Side-chain preferences of a minibinder against Cas_Csd1

A phenylalanine sits on a helix of the Streptomyces CRISPR-associated protein Cas_Csd1, in a site that mixes nonpolar side chains with acidic and basic ones. This protein is the target of a 91-residue minibinder. The structures and outcomes described here all come from computation, not from an assay.

Target sequence: MTTTQPSPAHLCGQLYATLHTLRAIGKRDRQLANDSFLDRAKRHPGPQLREHLKKAGEHLLAARTRGPKHGQAADEVFRAIADFVPPNGRFPDYLDTKSQADFASGFHSQFGKYALTHDALFR

Starting binder sequence: MSVSLTKGSVAALEDLYKASKNPDLRAALEVAKRIEESGAPPDSPEGKSLGEQLVRAAKRLKKSVEKTDDKQARAAFFLIIIDSGIEDLLQ

Predicted structure:
Amino acid sequence: MTTTQPSPAHLCGQLYATLHTLRAIGKRDRQLANDSFLDRAKRHPGPQLREHLKKAGEHLLAARTRGPKHGQAADEVFRAIADFVPPNGRFPDYLDTKSQADFASGFHSQFGKYALTHDALFR
Amino acid sequence: MSVSLTKGSVAALEDLYKASKNPDLRAALEVAKRIEESGAPPDSPEGKSLGEQLVRAAKRLKKSVEKTDDKQARAAFFLIIIDSGIEDLLQ
């Protein structure tokens, strides 16, 4: 991450995309991108991101078990978590409508990058 | 105090340590490995002792990450406090 920083809500969306991608590579589970899951996360990013962060190690291990390509991709995606954790380690408990749009923008932008790189592994 | 870590936490911390090499992260990783290897119930004497060691290691790591731009060490600190639930104990 460079010195320019997106809004806190945008960073939350990027982190959510990262956790979604890690889960998809590790367990072929794409539920976090479903509209209902995304809506819940953008309204209440703190609780949702904390829940999914607790499982990140499990998804990393699962990806490594699937094989070297999945493990390599998961290692790269997992390390990207560090780019989106705020310095104080705190996420907003609730986002207003404008900030929810920032979250969605961050999610779609970051997931697009992962999809360009790892598309074959989501299947 | 008693703590437990979810499956995969040690692997995640090892991965972040590879990128960081922060000695306070190394110390926290060693405690996490002992928690995993012991299998001790979190509320047992051994589990409580290991939990206290993790809190002390996390306090040192917190101070270290506040003084550096080491993103991997900061992410490791955050994963520890979320996973173990010890955030209030680090005040």

The binder meets the target mainly through an N-terminal loop and helices 1 and 4. Each design makes substitutions in the best binder so far, called the template, and is compared with it. Because substitutions come in groups, their individual effects can only be inferred. Both chains have a Phe78.

The first design combines Lys7Arg, Asp15Ala and Asp83Ser and is predicted to bind better, becoming the template. In helix 1, Ala15 keeps touching target Phe78 and gives up salt bridges to target Arg64 and Arg79, but also removes a negative charge beside target Asp75, which may compensate. Arg7 retains the loop's backbone hydrogen bond to target Glu58, Ser83 makes no lasting contact, and binder Gln72 gains a hydrogen bond to the backbone of target Arg79.

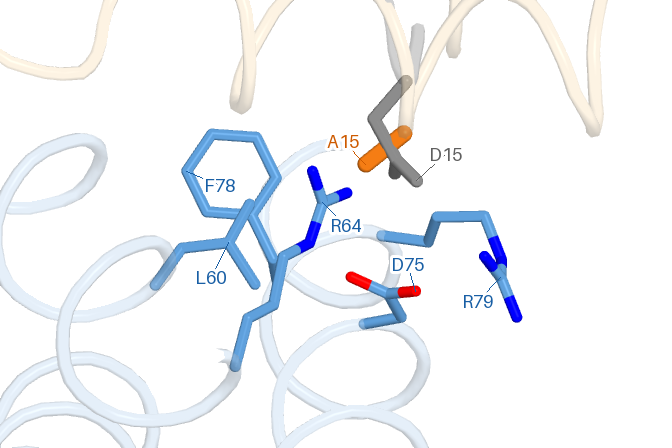
Asp15Ala, with the old side chain gray, the new one orange, and target residues including Arg64, Asp75 and Arg79 blue. Dashes in these pictures mark polar contacts in a single prediction; only those that persist from model to model count as bonds in the text.

With Arg7Lys, Ala12Lys and Ala15His, computed binding drops sharply. His15 adds hydrogen bonds to target Asp75 and Arg79, but those made by binder residues 7 and 72 disappear. Lys12 brings a long, charged chain against target Gly57 and Phe78, where there is probably little room for it.

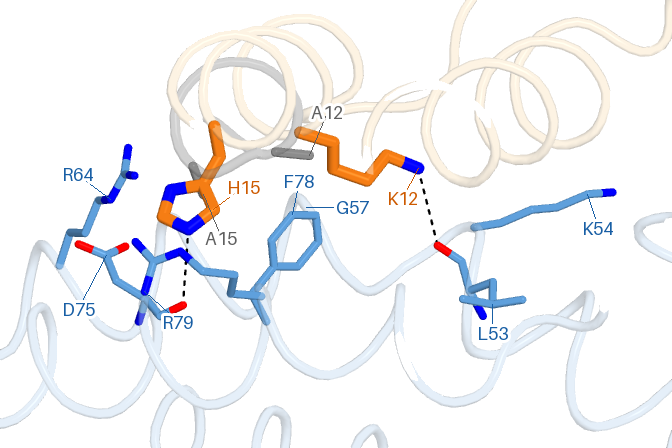
Ala15His and Ala12Lys beside target Gly57, Asp75, Phe78 and Arg79.

The design carrying Ala12Val, Leu79Phe and Ile82Asp comes out far behind in the prediction. Val12 still meets target Phe78, but in helix 4 Asp82 loses target Leu53 and Phe79 only grazes it. Trading nonpolar cover of this leucine for a carboxylate is a plausible cost.

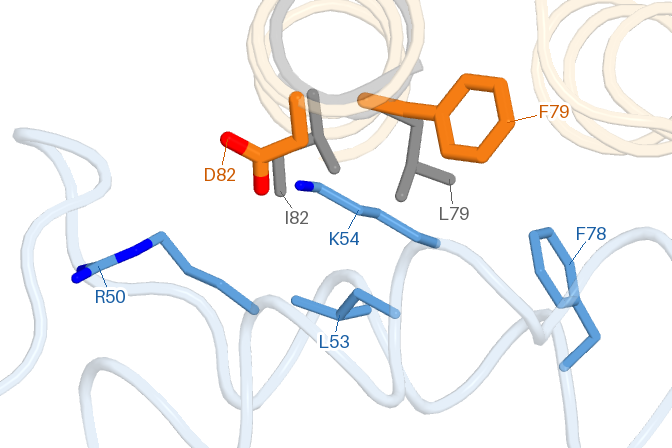
Ile82Asp and Leu79Phe with target Arg50, Leu53, Lys54 and Phe78.

Ala12Met and Phe78Arg together are predicted to impair binding. The binder's Phe78 ring lies against target Leu53, Val85, Gly89 and Phe91, whereas arginine reaches only Val85 and Gly89 and presumably suits this hydrophobic patch less well. Met12 extends to target Ala56 and Gly57, and the loop's bond to target Glu58 is lost.

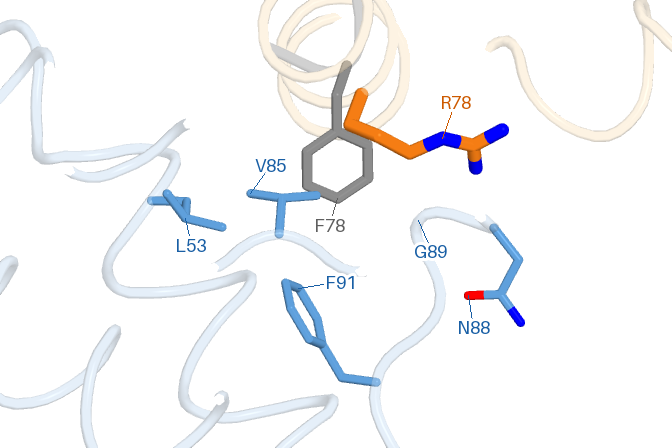
Binder Phe78Arg among target Leu53, Val85, Gly89 and Phe91.

Ala11Asp, Ala12Ile and Leu16Val make the binder much less likely to bind, by the model. Asp11 lets go of target Leu60, and Ile12 faces target Gly57, Leu60 and Leu61 instead of Phe78, a ring that Val16 still touches. Binder Arg7 and Gln72 lose their hydrogen bonds, suggesting that the branched side chains change how the binder sits.

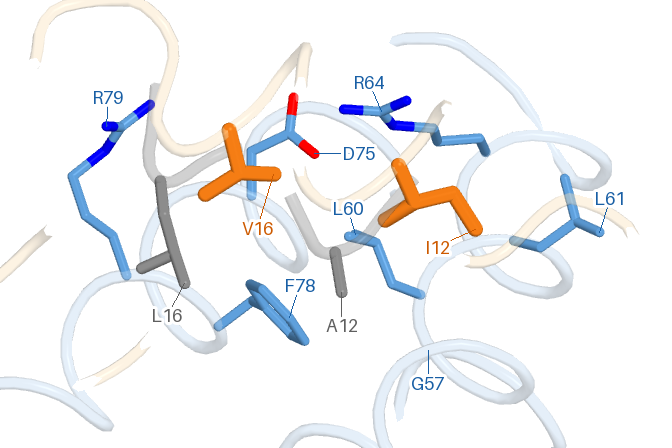
Ala12Ile and Leu16Val near target Gly57, Leu60, Leu61 and Phe78.

A design with Arg7Lys, Glu14Val and Phe78Gly is predicted to bind far worse. Glycine has no side chain to offer the patch around target Val85 and Phe91. Val14 also forfeits a salt bridge to target Arg64, and Lys7 only brushes target Glu58, so several losses may contribute.

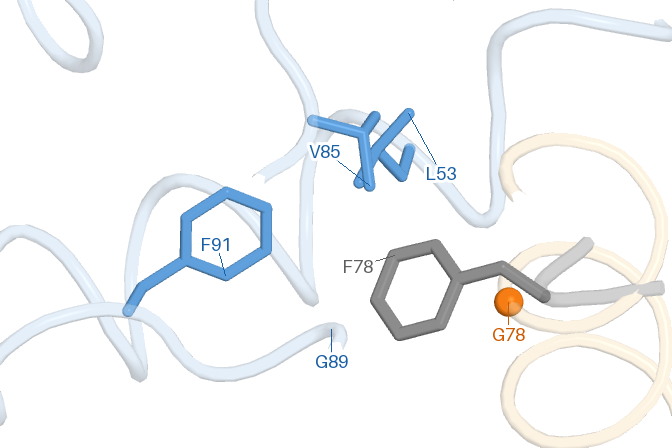
Binder Phe78Gly opposite target Leu53, Val85, Gly89 and Phe91.

Pairing Ala75Arg with Ile82Val sends computed binding down steeply. The binder cannot be placed reliably, so its new contacts are unknown. In the template, Ala75 rests against target Ala82, a close approach that may leave no space for arginine, while valine would shorten the side chain that reaches target Leu53 and Lys54.

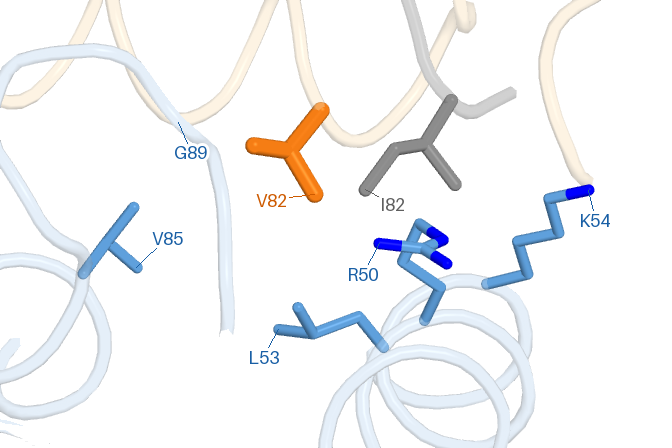
Ile82Val with target Arg50, Leu53 and Lys54.

Leu16Ala with Gln72Leu comes out behind in the prediction. Ala16 scarcely reaches target Phe78, which leucine contacts, and Leu72 lies against target Arg79 and Ala82 without glutamine's hydrogen bond. Either loss could account for the decline.

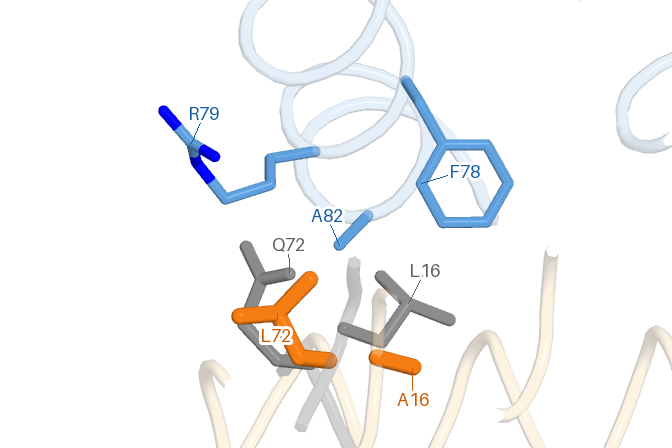
Gln72Leu and Leu16Ala beside target Phe78, Arg79 and Ala82.

Arg7Lys, Ala11Glu and Leu89Glu leave computed binding essentially unchanged, and the template stays. Here Lys7 keeps the backbone bond to target Glu58, so lysine alone is unlikely to explain the earlier declines. Glu11 adds target Leu61 and Arg64 to its Leu60 contact without evident benefit, and residue 89 remains off the interface.

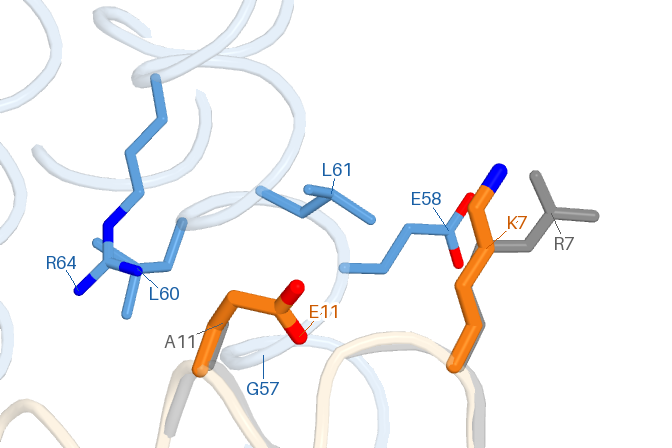
Arg7Lys and Ala11Glu with target Glu58, Leu60, Leu61 and Arg64.

Ala15Thr and Leu79Phe are predicted to improve binding, and both enter the template. Thr15 keeps alanine's contact with target Phe78 and hydrogen-bonds to target Arg64 and Asp75; a small, neutral hydroxyl seems well suited between opposite charges. Phe79 gives up target Leu53 but meets target Phe78. Its earlier appearance alongside Ala12Val and Ile82Asp shows why a substitution cannot be judged from one grouping.

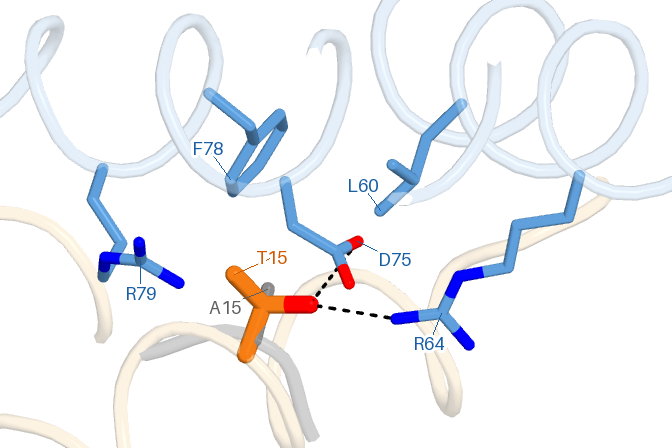
Ala15Thr among target Arg64, Asp75, Phe78 and Arg79.

The design with Phe78Met and Glu87Tyr comes out about level in the prediction and is not kept. Methionine touches target Leu53, Val85 and Phe91, where this template's ring touches Val85 and Gly89, so a flexible hydrophobic chain may serve here. Tyr87, in helix 5, loses the salt bridge to target Arg50, a cost that is apparently either small or offset.

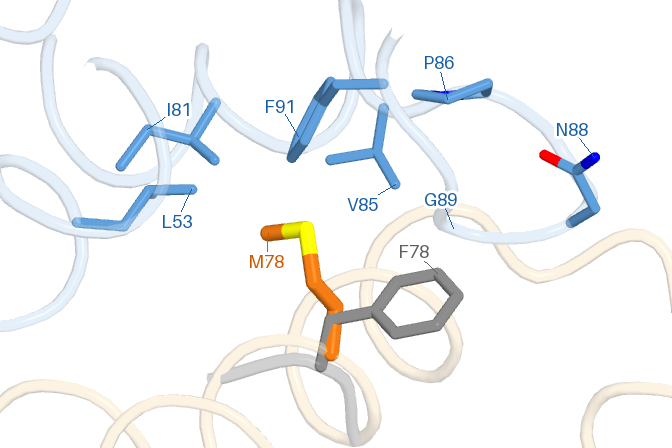
Binder Phe78Met against target Leu53, Val85, Gly89 and Phe91.

Ala11Trp, Lys71Gly and Arg74Met are predicted to impair binding severely, and no dependable arrangement of the complex emerges. In the template, Lys71 forms a salt bridge with target Asp83 and Arg74 leans on target Pro87. Losing these side chains may matter, as may a glycine in helix 4 or a bulky tryptophan at the edge of the interface.

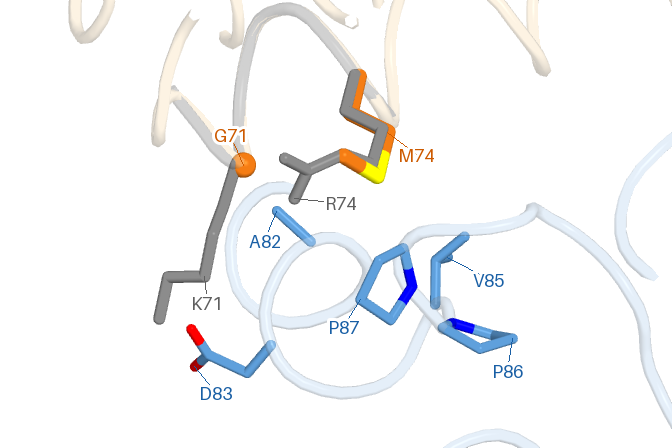
Arg74Met and Lys71Gly, overlaid on the template's pose, near target Ala82, Asp83 and Pro87.

Computed binding goes down with Lys71Tyr, Phe79Leu and Ile82Met. Tyr71 keeps target Ala82 but cannot form the salt bridge to Asp83, and Met82 holds target Arg50 and Leu53 but loses Lys54. Leu79 regains target Leu53, evidently without making up the difference.

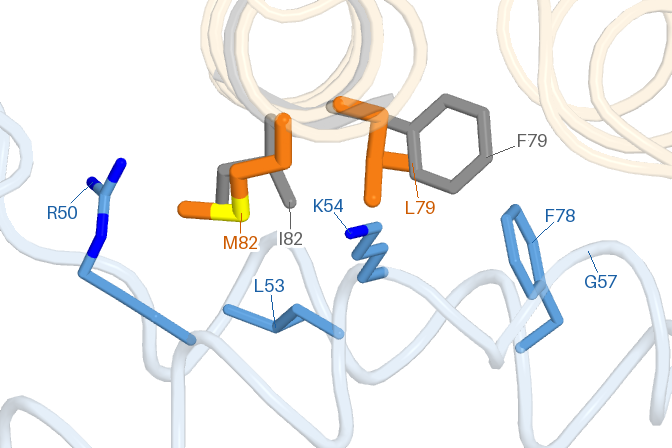
Ile82Met and Phe79Leu with target Arg50, Leu53, Lys54 and Phe78.

Ala12Tyr, Leu16Pro and Arg74Pro put the design far behind in the prediction, with its placement too uncertain to read contacts from. Proline lacks the amide hydrogen that a helix needs and probably disturbs helices 1 and 4. Tyrosine may also crowd the spot where Ala12 meets target Phe78.

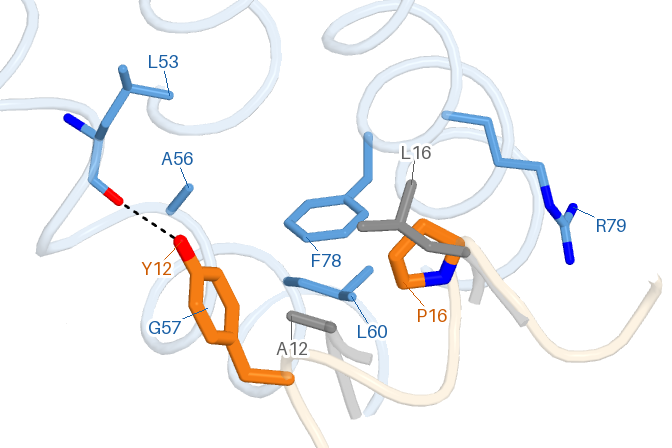
Ala12Tyr and Leu16Pro near target Gly57, Leu60, Phe78 and Arg79.

The design with Ala12Gly, Leu16Phe and Ala76Gly is more likely to bind, by the model, and becomes the template. Phe16 keeps target Phe78 and also reaches Ile81, while Gly12 only skims target Leu60 and Phe78. The larger ring may extend the hydrophobic contact as glycine makes room nearby. Residue 76 has no stable contact before or after, so the contacts do not explain its role.

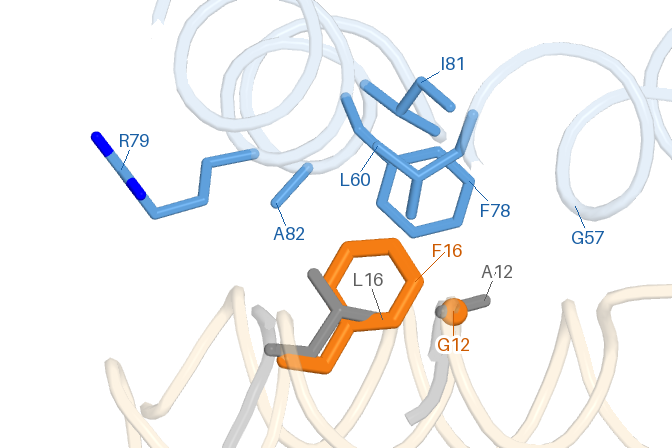
Leu16Phe and Ala12Gly beside target Leu60, Phe78 and Ile81.

With Arg7Met, Gly8Ser and Glu87Gln, the binder is predicted to bind worse. Ser8 makes fuller contact than glycine with target Gly57, Glu58 and Leu61, but the loop loses its hydrogen bonds from Thr6 to target Lys54 and from residue 7 to Glu58. Gln87 also gives up the salt bridge to target Arg50. The added packing seems not to repay these polar losses.

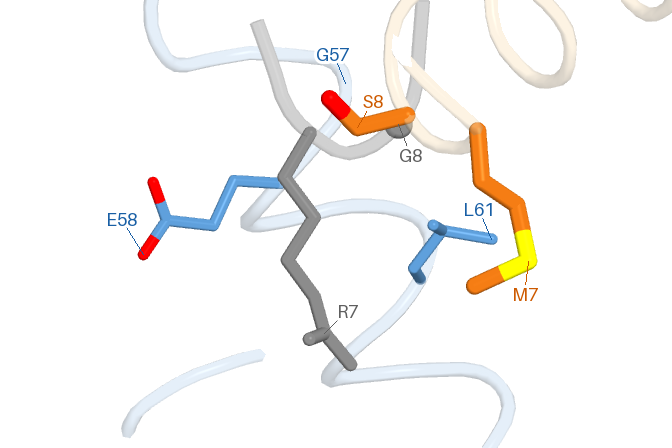
Gly8Ser and Arg7Met along target Gly57, Glu58 and Leu61.

The best design overall therefore differs from the start by Lys7Arg, Ala12Gly, Asp15Thr, Leu16Phe, Ala76Gly, Leu79Phe and Asp83Ser. It is predicted to bind far better than the starting binder, with a confidently modelled interface.

Its sequence is: MSVSLTRGSVAGLETFYKASKNPDLRAALEVAKRIEESGAPPDSPEGKSLGEQLVRAAKRLKKSVEKTDDKQARAGFFFIIISSGIEDLLQ

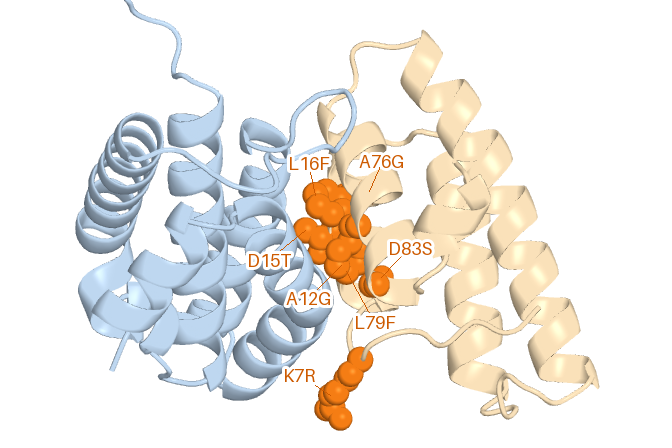
The final complex, with the target pale blue, the binder pale orange and side chains that differ from the start as orange spheres.

The predictions favor a binder that covers two hydrophobic areas. Target Phe78 is met by binder Phe16 and Phe79, with glycine or alanine at position 12. The area around target Leu53, Val85 and Phe91 takes phenylalanine, or perhaps methionine, at binder position 78, with isoleucine at 82. Around these, the favored binder has a neutral threonine at 15 and a small alanine at 75, hydrogen bonds from Thr6, Arg7 and Gln72 to the target backbone, and a salt bridge from Lys71 to target Asp83. The bridge from Glu87 to target Arg50 appears less essential. Although no substitution is tested alone, the predictions argue against anything larger than alanine at binder position 12, smaller side chains at 16, charge at 78 or 82, glycine at 78, proline in the contacting helices, and changes that cost the loop its hydrogen bonds.